Side-chain changes in an antibody against mitochondrial Mmf1

The target was Mmf1, a mitochondrial protein from the fungal group leotiomyceta. The site lay mainly across its loops, which offered prolines, exposed backbone and side chains of both charges.

The target had this sequence: MLKSSSRLLSLYHFSPLSRLVTSSPRFSAQYTISRTYQARFHRQSVNMSGMTPIFAKDACPPAGPYSQAIRANGQLFVSGQIPADATGNLVEGNIGEKTQVCCNNIKAILDAAGSSVDKVVKVNVFITDMANFAEMNATYEKFFTHKPARSCVAVAQLPKGVPVEIECIALE

The binder was an antibody Fv, and its heavy and light chains began as follows: VH: QITLKESGPTLVKPTQTLTLTCTFSGFSSDEPNVGVSWIRQPPGKALEWLALITFVDHKANNPSLKSRLTVTKDTSKNQVVLTMTNMDPVDTATYYCARQRMFEPFEYWGQGTLVTVSS VL: DIQMTQSPSSLSTSVGDRVTITCRASQGIVDDLAWYQQKPGKAPKLLIYEASTLQSGVASRFSGSGSGTDFTFTISSLQPEDVATYFCQQYLKTPFTFGQGTKLEIK

A model of the two together, with the target as the first chain:
């Protein structure tokens, strides 16, 4: 049961941190640029926790009480992606095809956050059977060509009975 | 508090197009994994899921009804609209709308509206 | 499409009796199974989700079990207000599908 989205109310923030905003490469625009930026999010105060949830319309929706990614401390912490499409349907196919869908979800999330796949620094791959490792890895290497740090482990079960799940951490 | 209510014609003739509106309250169109499903139940028979739309325009239709179904939303009015073409007497059923949360069953339903298809 | 086969189709029993209804999926659905109660002229009421999790506000005499393809719904001690039709539903993937229902009556 996911009720967290109704409680977010699109809380994006900007402004009393003008010194931080002007020193940030992301906000090299002048101080008053926040007029257009803050016009869309003006009612929301600065997020004092330093964490911003990311929503990617083109990735599998959250299937529980979590965000697709959290932006914090110049990093993006991307939740584990299962082989489900943006409508939440599990995809059919072999392990390579399922790995590709996990990767597509990661890309969609990073794109929504304004980052990119080449900024991924750490990946965790979870599979349910090590016999699938070689086929998973063949797809993985075509996607993560810059070779980020990785762990790959076999687990007893994954959500929805899927055979593969991939999470990552990226620079923003 | 969450509510949904179906509205539209209760009698249509064969071959006509049915248009039903679901008006909802108590949940926000800003929720990215939320929307509305349509479900029908012929008298004395099983429930049949028809279609869904989320507030970010993810859509799915029951393939057994092919292209007969169109689902749209008007989030400014808290409404979702089902259009079903080429109605036939076998489509006589109570039509429900229900809150759709992705990966969840239907917790909140409208009261339903009986649509009778007869000449 | 995932077919849901429910049995029995009807059941007549006494107040205080234990009621058991089964539901079988044509392919594995993990635990993405719900049970609904429907009274005449009313919309379905969600009782159980994730095969065994009781919905908030639902009496503790209702329970569910199973995973994969085989699921069971139980009323531990039938009450007069439990006269209704009961449906299972899979929600693993679209099209979402329902069992044909079990009509429960008190004899």
């Amino acid at each position: 049961m996911l009720k967290s989205s109704s409680r977010l109310l699109s809380l994006y923030h900007f402004s009393p941190l003008s010194r931080l905003v002007t020193s940030s490469p992301r906000f090299s625009a002048q101080y008053t640029i926040s007029r257009t930026y803050q016009a869309r999010f003006h009612r929301q105060s600065v997020n004092m926790s330093g964490m911003t949830p990311i929503f990617a319309k083109d990735a599998c929706p959250p299937a529980g009480p979590y965000s697709q990614a959290i932006r914090a401390n110049g990093q993006l912490f991307v939740s584990g992606q299962i082989p489900a499409d943006a409508t939440g349907n599990l995809v059919e196919g072999n392990i390579g095809e399922k790995t590709q869908v996990c990767c597509n979800n990661i890309k969609a999330i990073l794109d929504a956050a304004g980052s990119s796949v080449d900024k991924v620094v750490k990946v965790n791959v979870f599979i349910t059977d090590m016999a699938n490792f070689a086929e998973m890895n063949a797809t993985y290497e075509k996607f993560f060509t810059h070779k980020p740090a990785r762990s790959c482990v076999a687990v007893a079960q994954l959500p929805k009975g899927v055979p593969v799940e991939i999470e990552c951490i990226a620079l923003e | 508090q969450i509510t949904l209510k179906e509205s539209g014609p209760t009698l249509v003739k064969p071959t006509q197009t049915l248009t039903l509106t679901c008006t909802f309250s108590g949940f926000s169109s800003d929720e990215p994994n939320v929307g509305v499903s349509w479900i029908r139940q012929p008298p004395g028979k099983a429930l049949e899921w028809l279609a869904l739309i989320t507030f970010v325009d993810h859509k799915a239709n029951n393939p057994s009804l092919k292209s007969r179904l169109t689902v749209t939303k008007d989030t400014s009015k808290n409404q979702v609209v089902l259009t079903m073409t080429n109605m036939d007497p076998v489509d006589t059923a109570t039509y429900y709308c229900a809150r759709q949360r992705m990966f969840e069953p239907f917790e909140y339903w409208g009261q339903g509206t009986l649509v009778t298809v007869s000449s | 499409d995932i077919q849901m086969t429910q049995s029995p189709s009807s059941l007549s029993t006494s107040v205080g009796d234990r009621v058991t209804i089964t539901c079988r999926a044509s392919q594995g659905i993990v635990d993405d199974l719900a049970w609904y109660q429907q009274k005449p002229g009313k919309a379905p009421k969600l009782l159980i989700y994730e095969a065994s999790t009781l919905q908030s506000g639902v009496a503790s005499r209702f329970s569910g079990s199973g995973s994969g393809t085989d699921f069971t719904f139980t009323i531990s001690s039938l009450q007069p207000e439990d006269v209704a039709t009961y449906f299972c539903q899979q929600y693993l993937k679209t099209p979402f599908t329902f069992g044909q229902g079990t009509k429960l009556e008190i004899k």

All the structures and outcomes I describe were predicted by computation, and none was checked at the bench. Residues were numbered sequentially along each chain, not by an antibody scheme, and I call the antibody's residues heavy or light. Each mutant carried one change and was compared with the template, meaning the best design up to that point.

The first mutant, heavy His58Lys in CDR-H2, was predicted to bind worse. The histidine had made hydrogen bonds to the backbone of target Lys57 and Ala86 while resting against Ala86 and Thr87. With lysine, the complex could not be modelled reliably, so there were no new contacts to compare. Perhaps the flexible chain could not make up for the ring's interactions in this setting. The template stayed as it was.

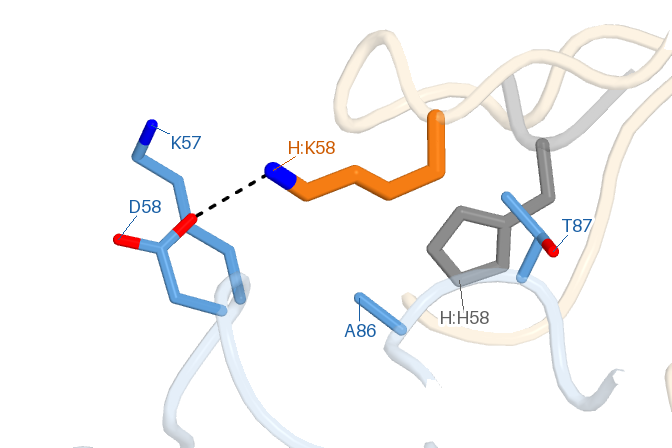
Heavy His58Lys is shown with the old side chain in gray, the new one in orange, and target Lys57, Asp58, Ala86 and Thr87 in blue. In every panel, a dashed line is a polar contact in that particular model; the text follows the consensus of the predictions, so the two can differ.

With light Thr94Ser, in CDR-L3, predicted binding was essentially unchanged. Threonine had formed hydrogen bonds to target Asn89 through both its backbone and its side chain, and serine, which also has a hydroxyl, did the same. The antibody shifted and heavy Glu104 stopped packing against target Met1, but the threonine's methyl group appeared dispensable. A tie did not displace the template, so threonine stayed.

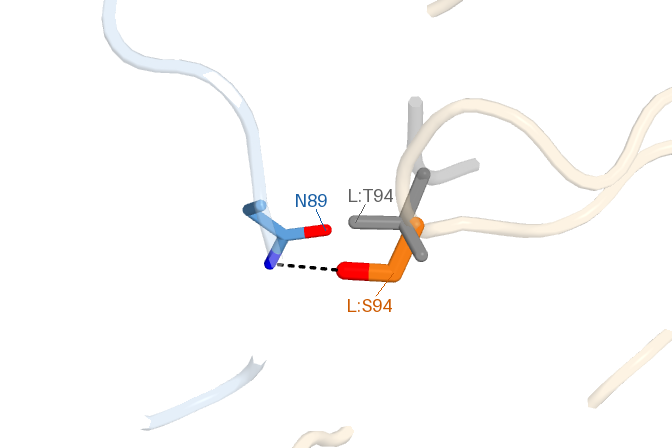
Light Thr94Ser is shown beside target Asn89.

Heavy Phe103Trp, in CDR-H3, was predicted to be harmful. The phenylalanine had sat where three stretches of the target met, touching Cys60, Pro61, Pro62 and Ala63 on one, Gly88 on another and Lys160 on the third. The mutant gave no trustworthy placement. A reasonable inference was that tryptophan's two fused rings were too broad for a space that suited one.

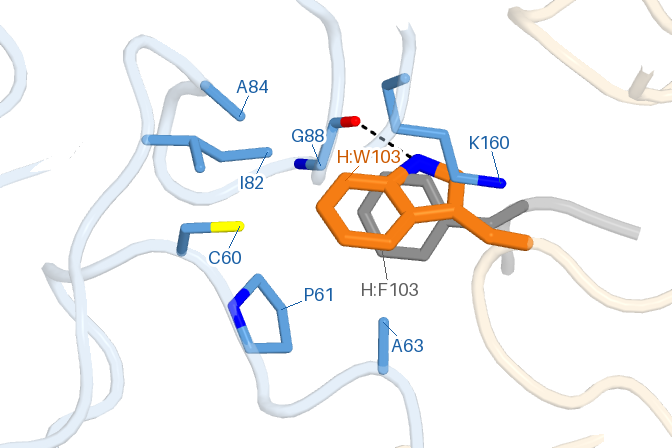
Heavy Phe103Trp appears among target Cys60, Pro61, Ala63, Gly88 and Lys160.

One position earlier came heavy Met102Ile, and predicted affinity rose. Both side chains lay against target Pro61 and Thr87. The antibody moved, and heavy Asn33 actually lost its hydrogen bond to the backbone of target Pro62, so the contacts alone did not explain the gain. Isoleucine is branched and less flexible than methionine, and may have covered the same patch with less freedom to lose on binding. This mutant became the template.

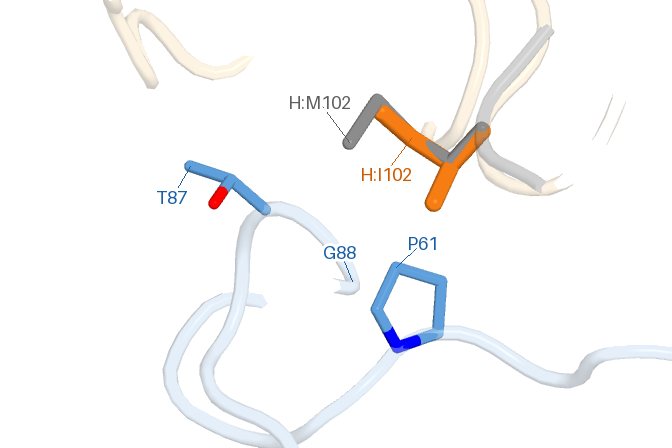
Heavy Met102Ile is shown with target Pro61, Thr87 and Gly88, the old binder overlaid on the new pose.

Light Val30Gln, in CDR-L1, reduced predicted binding. Valine had leaned on target Lys160, and glutamine reached both Lys160 and Gly161 as the antibody repositioned. Touching more of the target was therefore no guarantee of improvement. Much of a lysine side chain is hydrocarbon, and a compact nonpolar neighbor may have suited it better than a flexible amide that prefers water. Valine was kept.

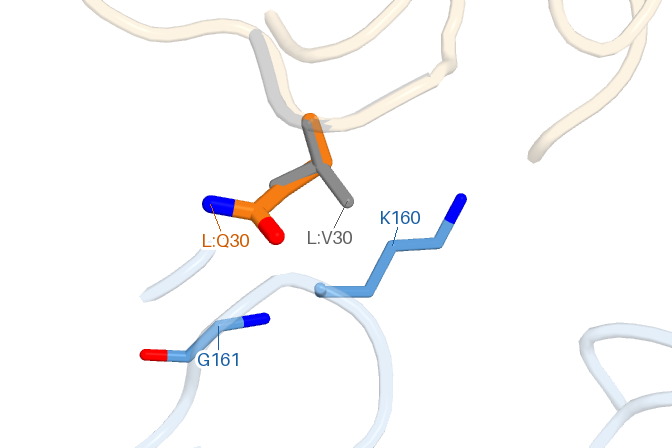
Light Val30Gln is drawn near target Lys160 and Gly161, with the old binder laid onto the new pose.

Heavy His58Lys was then made in the template carrying heavy Ile102, and here it was predicted to bind better. The histidine's backbone hydrogen bonds and its contact with target Thr87 were gone. Instead, lysine lay along target Lys57, Asp58 and Ala86 and formed a salt bridge with Asp58, which presumably outweighed the nearby positive charge of Lys57. In the adjusted complex, light Leu92 picked up contact with target Lys160, and light Lys93 with target Leu90.

The same change had thus given opposite results in templates that differed only at heavy position 102. The isoleucine may have seated the antibody so that the lysine could reach its partner. Both changes were carried forward.

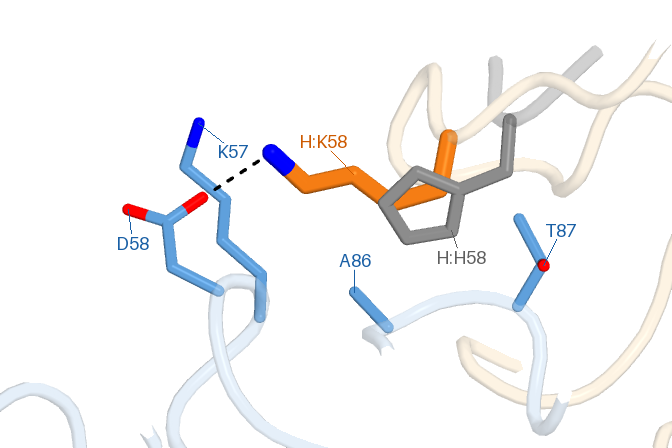
Heavy His58Lys is shown among target Lys57, Asp58, Ala86 and Thr87.

Light Tyr49Ser, a framework change, was predicted to be harmless. Tyrosine had rested against target Arg35, whereas the much smaller serine found no lasting contact. That ring-to-arginine interaction apparently contributed little, but removing it offered no advantage either, and the template kept tyrosine.

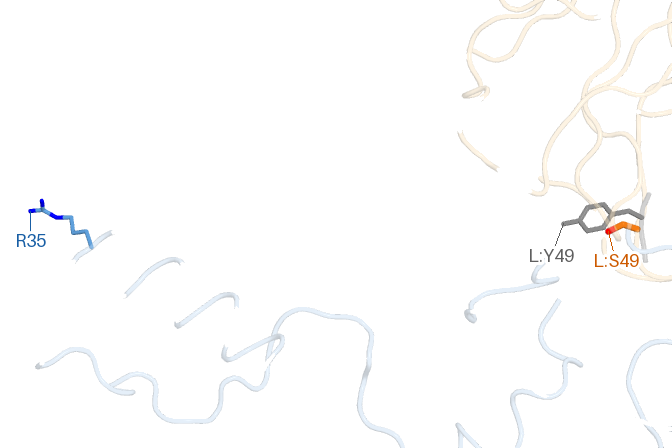
Light Tyr49Ser appears with target Arg35.

Next was light Thr94Gln, for which predicted affinity rose sharply. Threonine had engaged only target Asn89. Glutamine gave up the side-chain hydrogen bond to that residue but kept the backbone bond and the packing, and it added hydrogen bonds to both the backbone and the side chain of target Thr87. As the antibody resettled, heavy Ala60 also came against Thr87. The likely advantage was reach, combined with an amide that can both donate and accept hydrogen bonds. Glutamine joined the template.

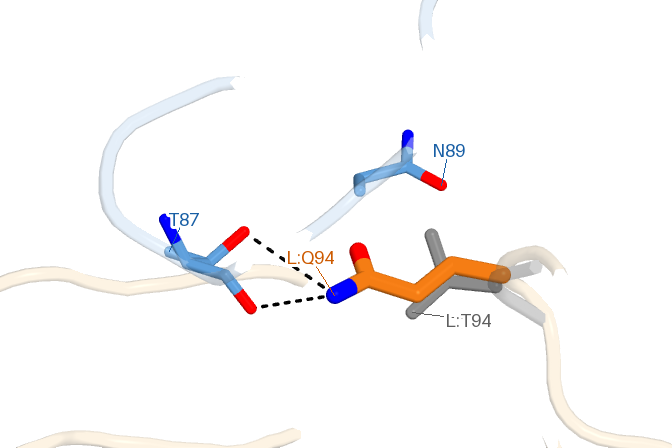
Light Thr94Gln is shown with target Thr87 and Asn89, the old binder superimposed on the new pose.

With light Asp32Arg, in CDR-L1, predicted affinity fell. Aspartate had formed a salt bridge with target Lys160, and arginine put a positive charge beside that same lysine. Trading attraction for repulsion was the simplest explanation, and the change was dropped.

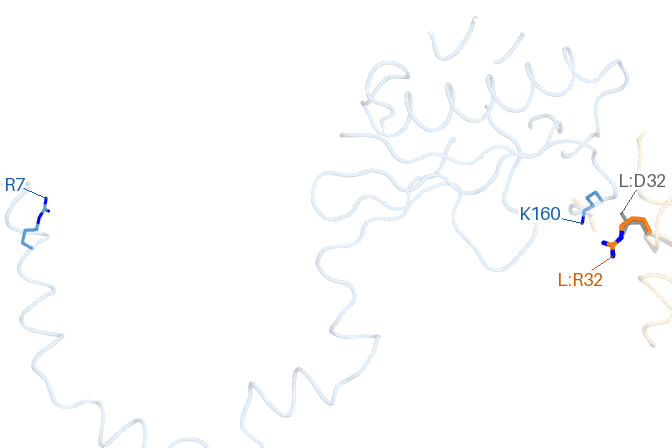
Light Asp32Arg is drawn with target Arg7 and Lys160.

Light Asp32Glu left predicted binding about where it was. The longer acid preserved the salt bridge and also packed against target Lys160. Elsewhere, light Val30 lost touch with that lysine while heavy Val56 gained contact with target Phe55. Taken together, the two mutants at this position suggested that charge mattered more than length. Aspartate remained.

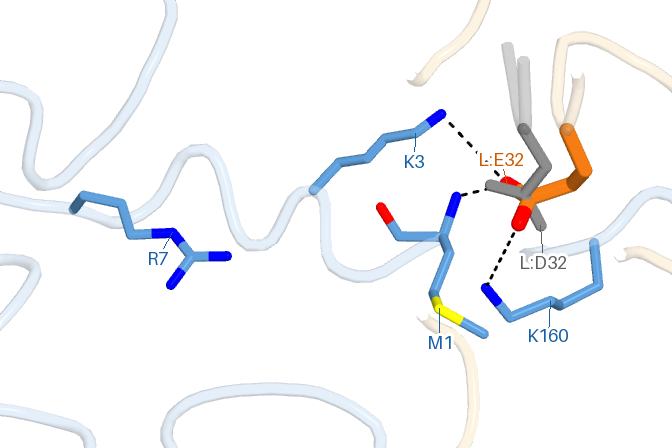
Light Asp32Glu is drawn with target Met1, Lys3, Arg7 and Lys160.

The light Gln94Asp mutant was predicted to bind far worse. Glutamine had linked target Thr87 and Asn89, and with aspartate no dependable arrangement of the complex emerged. Shorter reach could account for much of the loss, since glutamine had also far outperformed the short threonine, which serine only matched. Placing a negative charge against neutral polar groups may have added a penalty. The template retained glutamine.

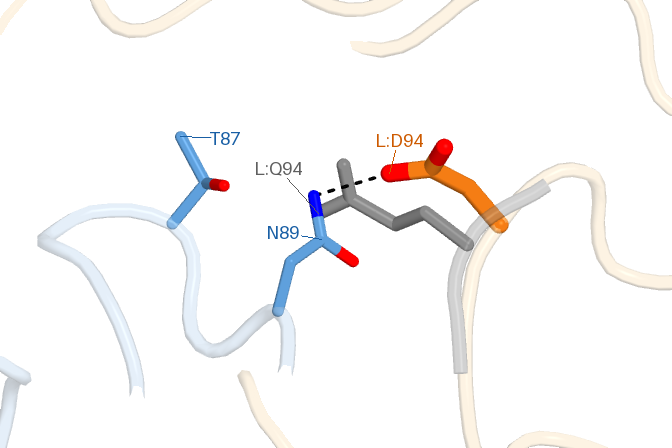
Light Gln94Asp appears beside target Thr87 and Asn89.

Heavy Phe103Tyr was predicted to be neither helpful nor harmful. Like phenylalanine in the template, tyrosine touched target Ala63, Gly88 and Lys160. It exchanged contact with Cys60 for Pro61 and Pro62 and made a hydrogen bond to the Pro61 backbone. Meanwhile, light Gln94 lost its bond to the backbone of target Thr87, so gain and loss may have cancelled. This space seemed to accept a single ring with or without a hydroxyl, and phenylalanine stayed.

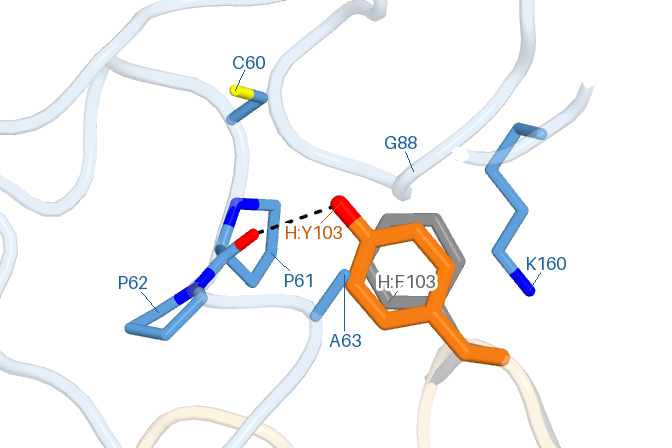
Heavy Phe103Tyr is shown among target Cys60, Pro61, Pro62, Ala63, Gly88 and Lys160, with the old binder laid onto the new pose.

For heavy Asn33Asp, in CDR-H1, predicted binding was unchanged. The two side chains are nearly the same shape, and each rested on target Pro61. That contact appeared indifferent to the added charge, and the change was not adopted.

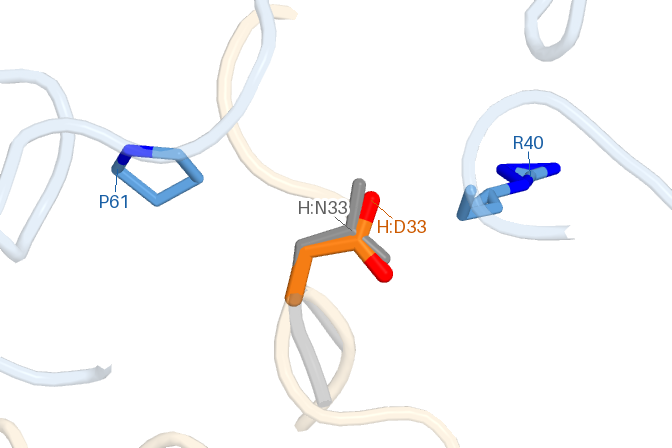
Heavy Asn33Asp is shown with target Arg40 and Pro61, the old binder overlaid on the new pose.

Light Asp31Arg, in CDR-L1, was predicted to be harmless, and the template stood. Neither residue held a consistent contact with the target. The same charge reversal had been costly one position along, at light Asp32, probably because that aspartate had a salt bridge to lose.

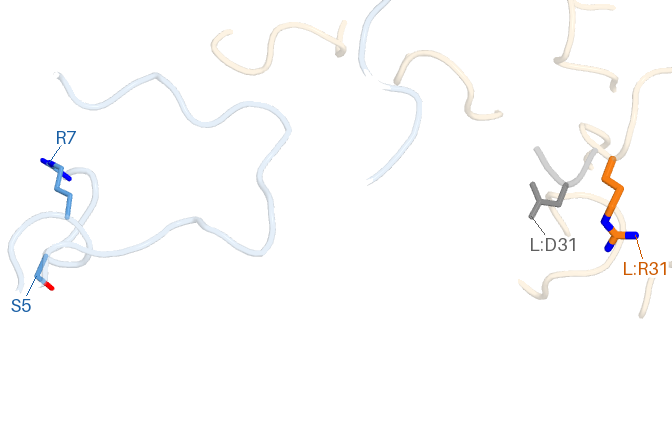
Light Asp31Arg appears with target Ser5 and Arg7.

At the same position, light Asp31Phe left predicted affinity level. The aromatic ring found no stable partner on the target, just as the aspartate had found none. A hydrophobic group generally needs a surface to bury itself against before it can help. Aspartate was retained.

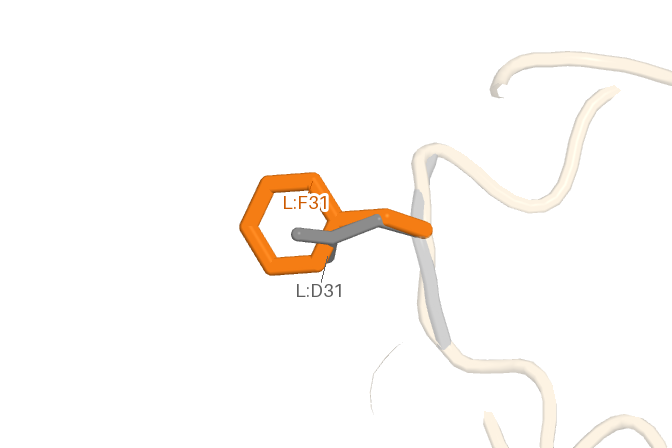
Light Asp31Phe is shown with the old binder laid onto the new pose and no target residue near enough to draw.

Light Leu54Glu, in CDR-L2, made no appreciable difference to predicted binding. Neither leucine nor glutamate engaged the target in a sustained way, which probably explained why such different chemistry was tolerated. The template kept leucine.

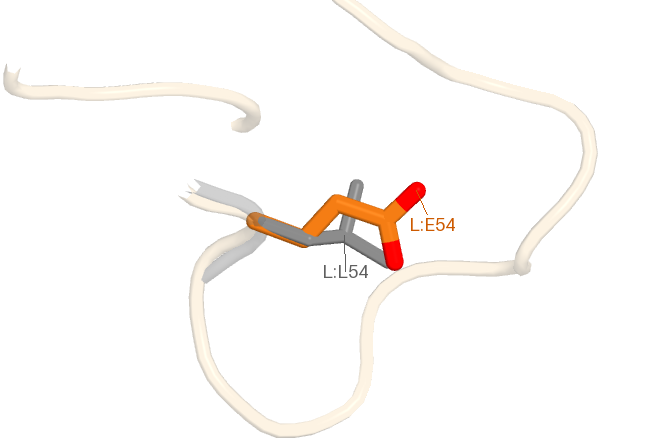
Light Leu54Glu is shown with the old binder superimposed on the new pose and no target residue within drawing range.

In the same loop, light Glu50Met was predicted to bind about as well as the template. Glutamate had lacked a regular partner, while methionine came to rest against target Gln30. A flexible nonpolar chain touching a polar residue may simply have been worth little, and the change was not carried forward.

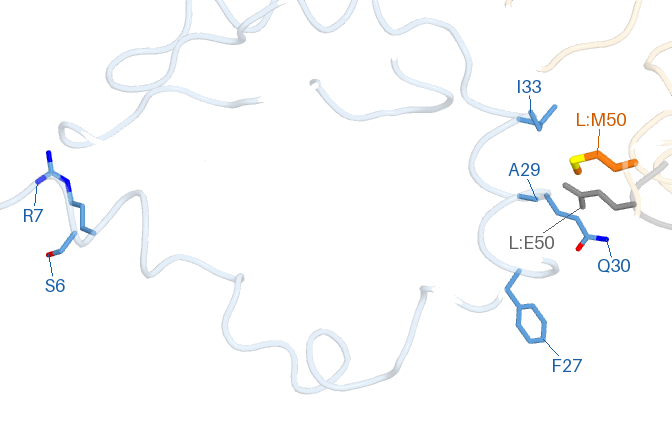
Light Glu50Met is drawn with target Ser6, Arg7, Phe27, Ala29, Gln30 and Ile33.

The best design overall combined heavy Met102Ile, heavy His58Lys and light Thr94Gln. It was predicted to bind far better than the starting antibody, and its interface was modelled with confidence.

Its chains read as follows: VH: QITLKESGPTLVKPTQTLTLTCTFSGFSSDEPNVGVSWIRQPPGKALEWLALITFVDKKANNPSLKSRLTVTKDTSKNQVVLTMTNMDPVDTATYYCARQRIFEPFEYWGQGTLVTVSS VL: DIQMTQSPSSLSTSVGDRVTITCRASQGIVDDLAWYQQKPGKAPKLLIYEASTLQSGVASRFSGSGSGTDFTFTISSLQPEDVATYFCQQYLKQPFTFGQGTKLEIK

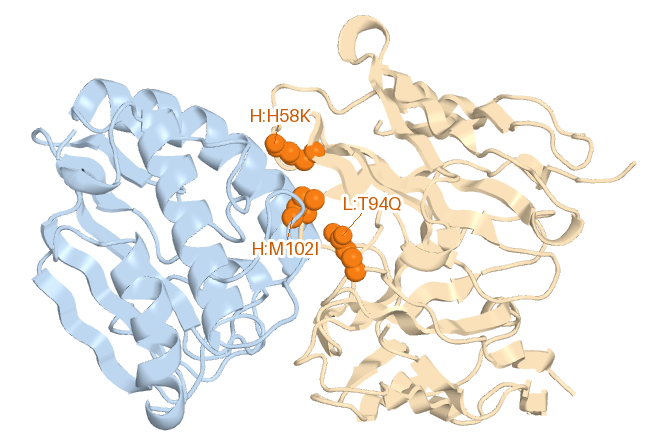
The whole final complex is shown with the target in pale blue, the binder in pale orange, and the side chains from heavy His58Lys, heavy Met102Ile and light Thr94Gln as orange spheres.

So what did this target want from a binder? In CDR-H3, the predictions favored a branched hydrophobic residue, isoleucine, at heavy 102 against target Pro61 and Thr87. Beside it they favored a single aromatic ring, phenylalanine or tyrosine, at heavy 103 between target Ala63, Gly88 and Lys160. The largest predicted gain came from glutamine at light 94, a neutral polar residue long enough to bond with target Thr87 while its backbone held Asn89. Target Lys160 was best served by an acid at light 32 and the small nonpolar valine at light 30. Lysine at heavy 58, paired with target Asp58, was favored only once heavy Ile102 was present.

The predictions argued against tryptophan at heavy 103, glutamine at light 30, a positive charge at light 32 and a short side chain, such as aspartate, at light 94. The changes tried at heavy 33 and at light 31, 49, 50 and 54 mattered little. On the whole, predicted binding depended less on adding contacts than on matching the size, reach and charge of a few side chains to the target's loops.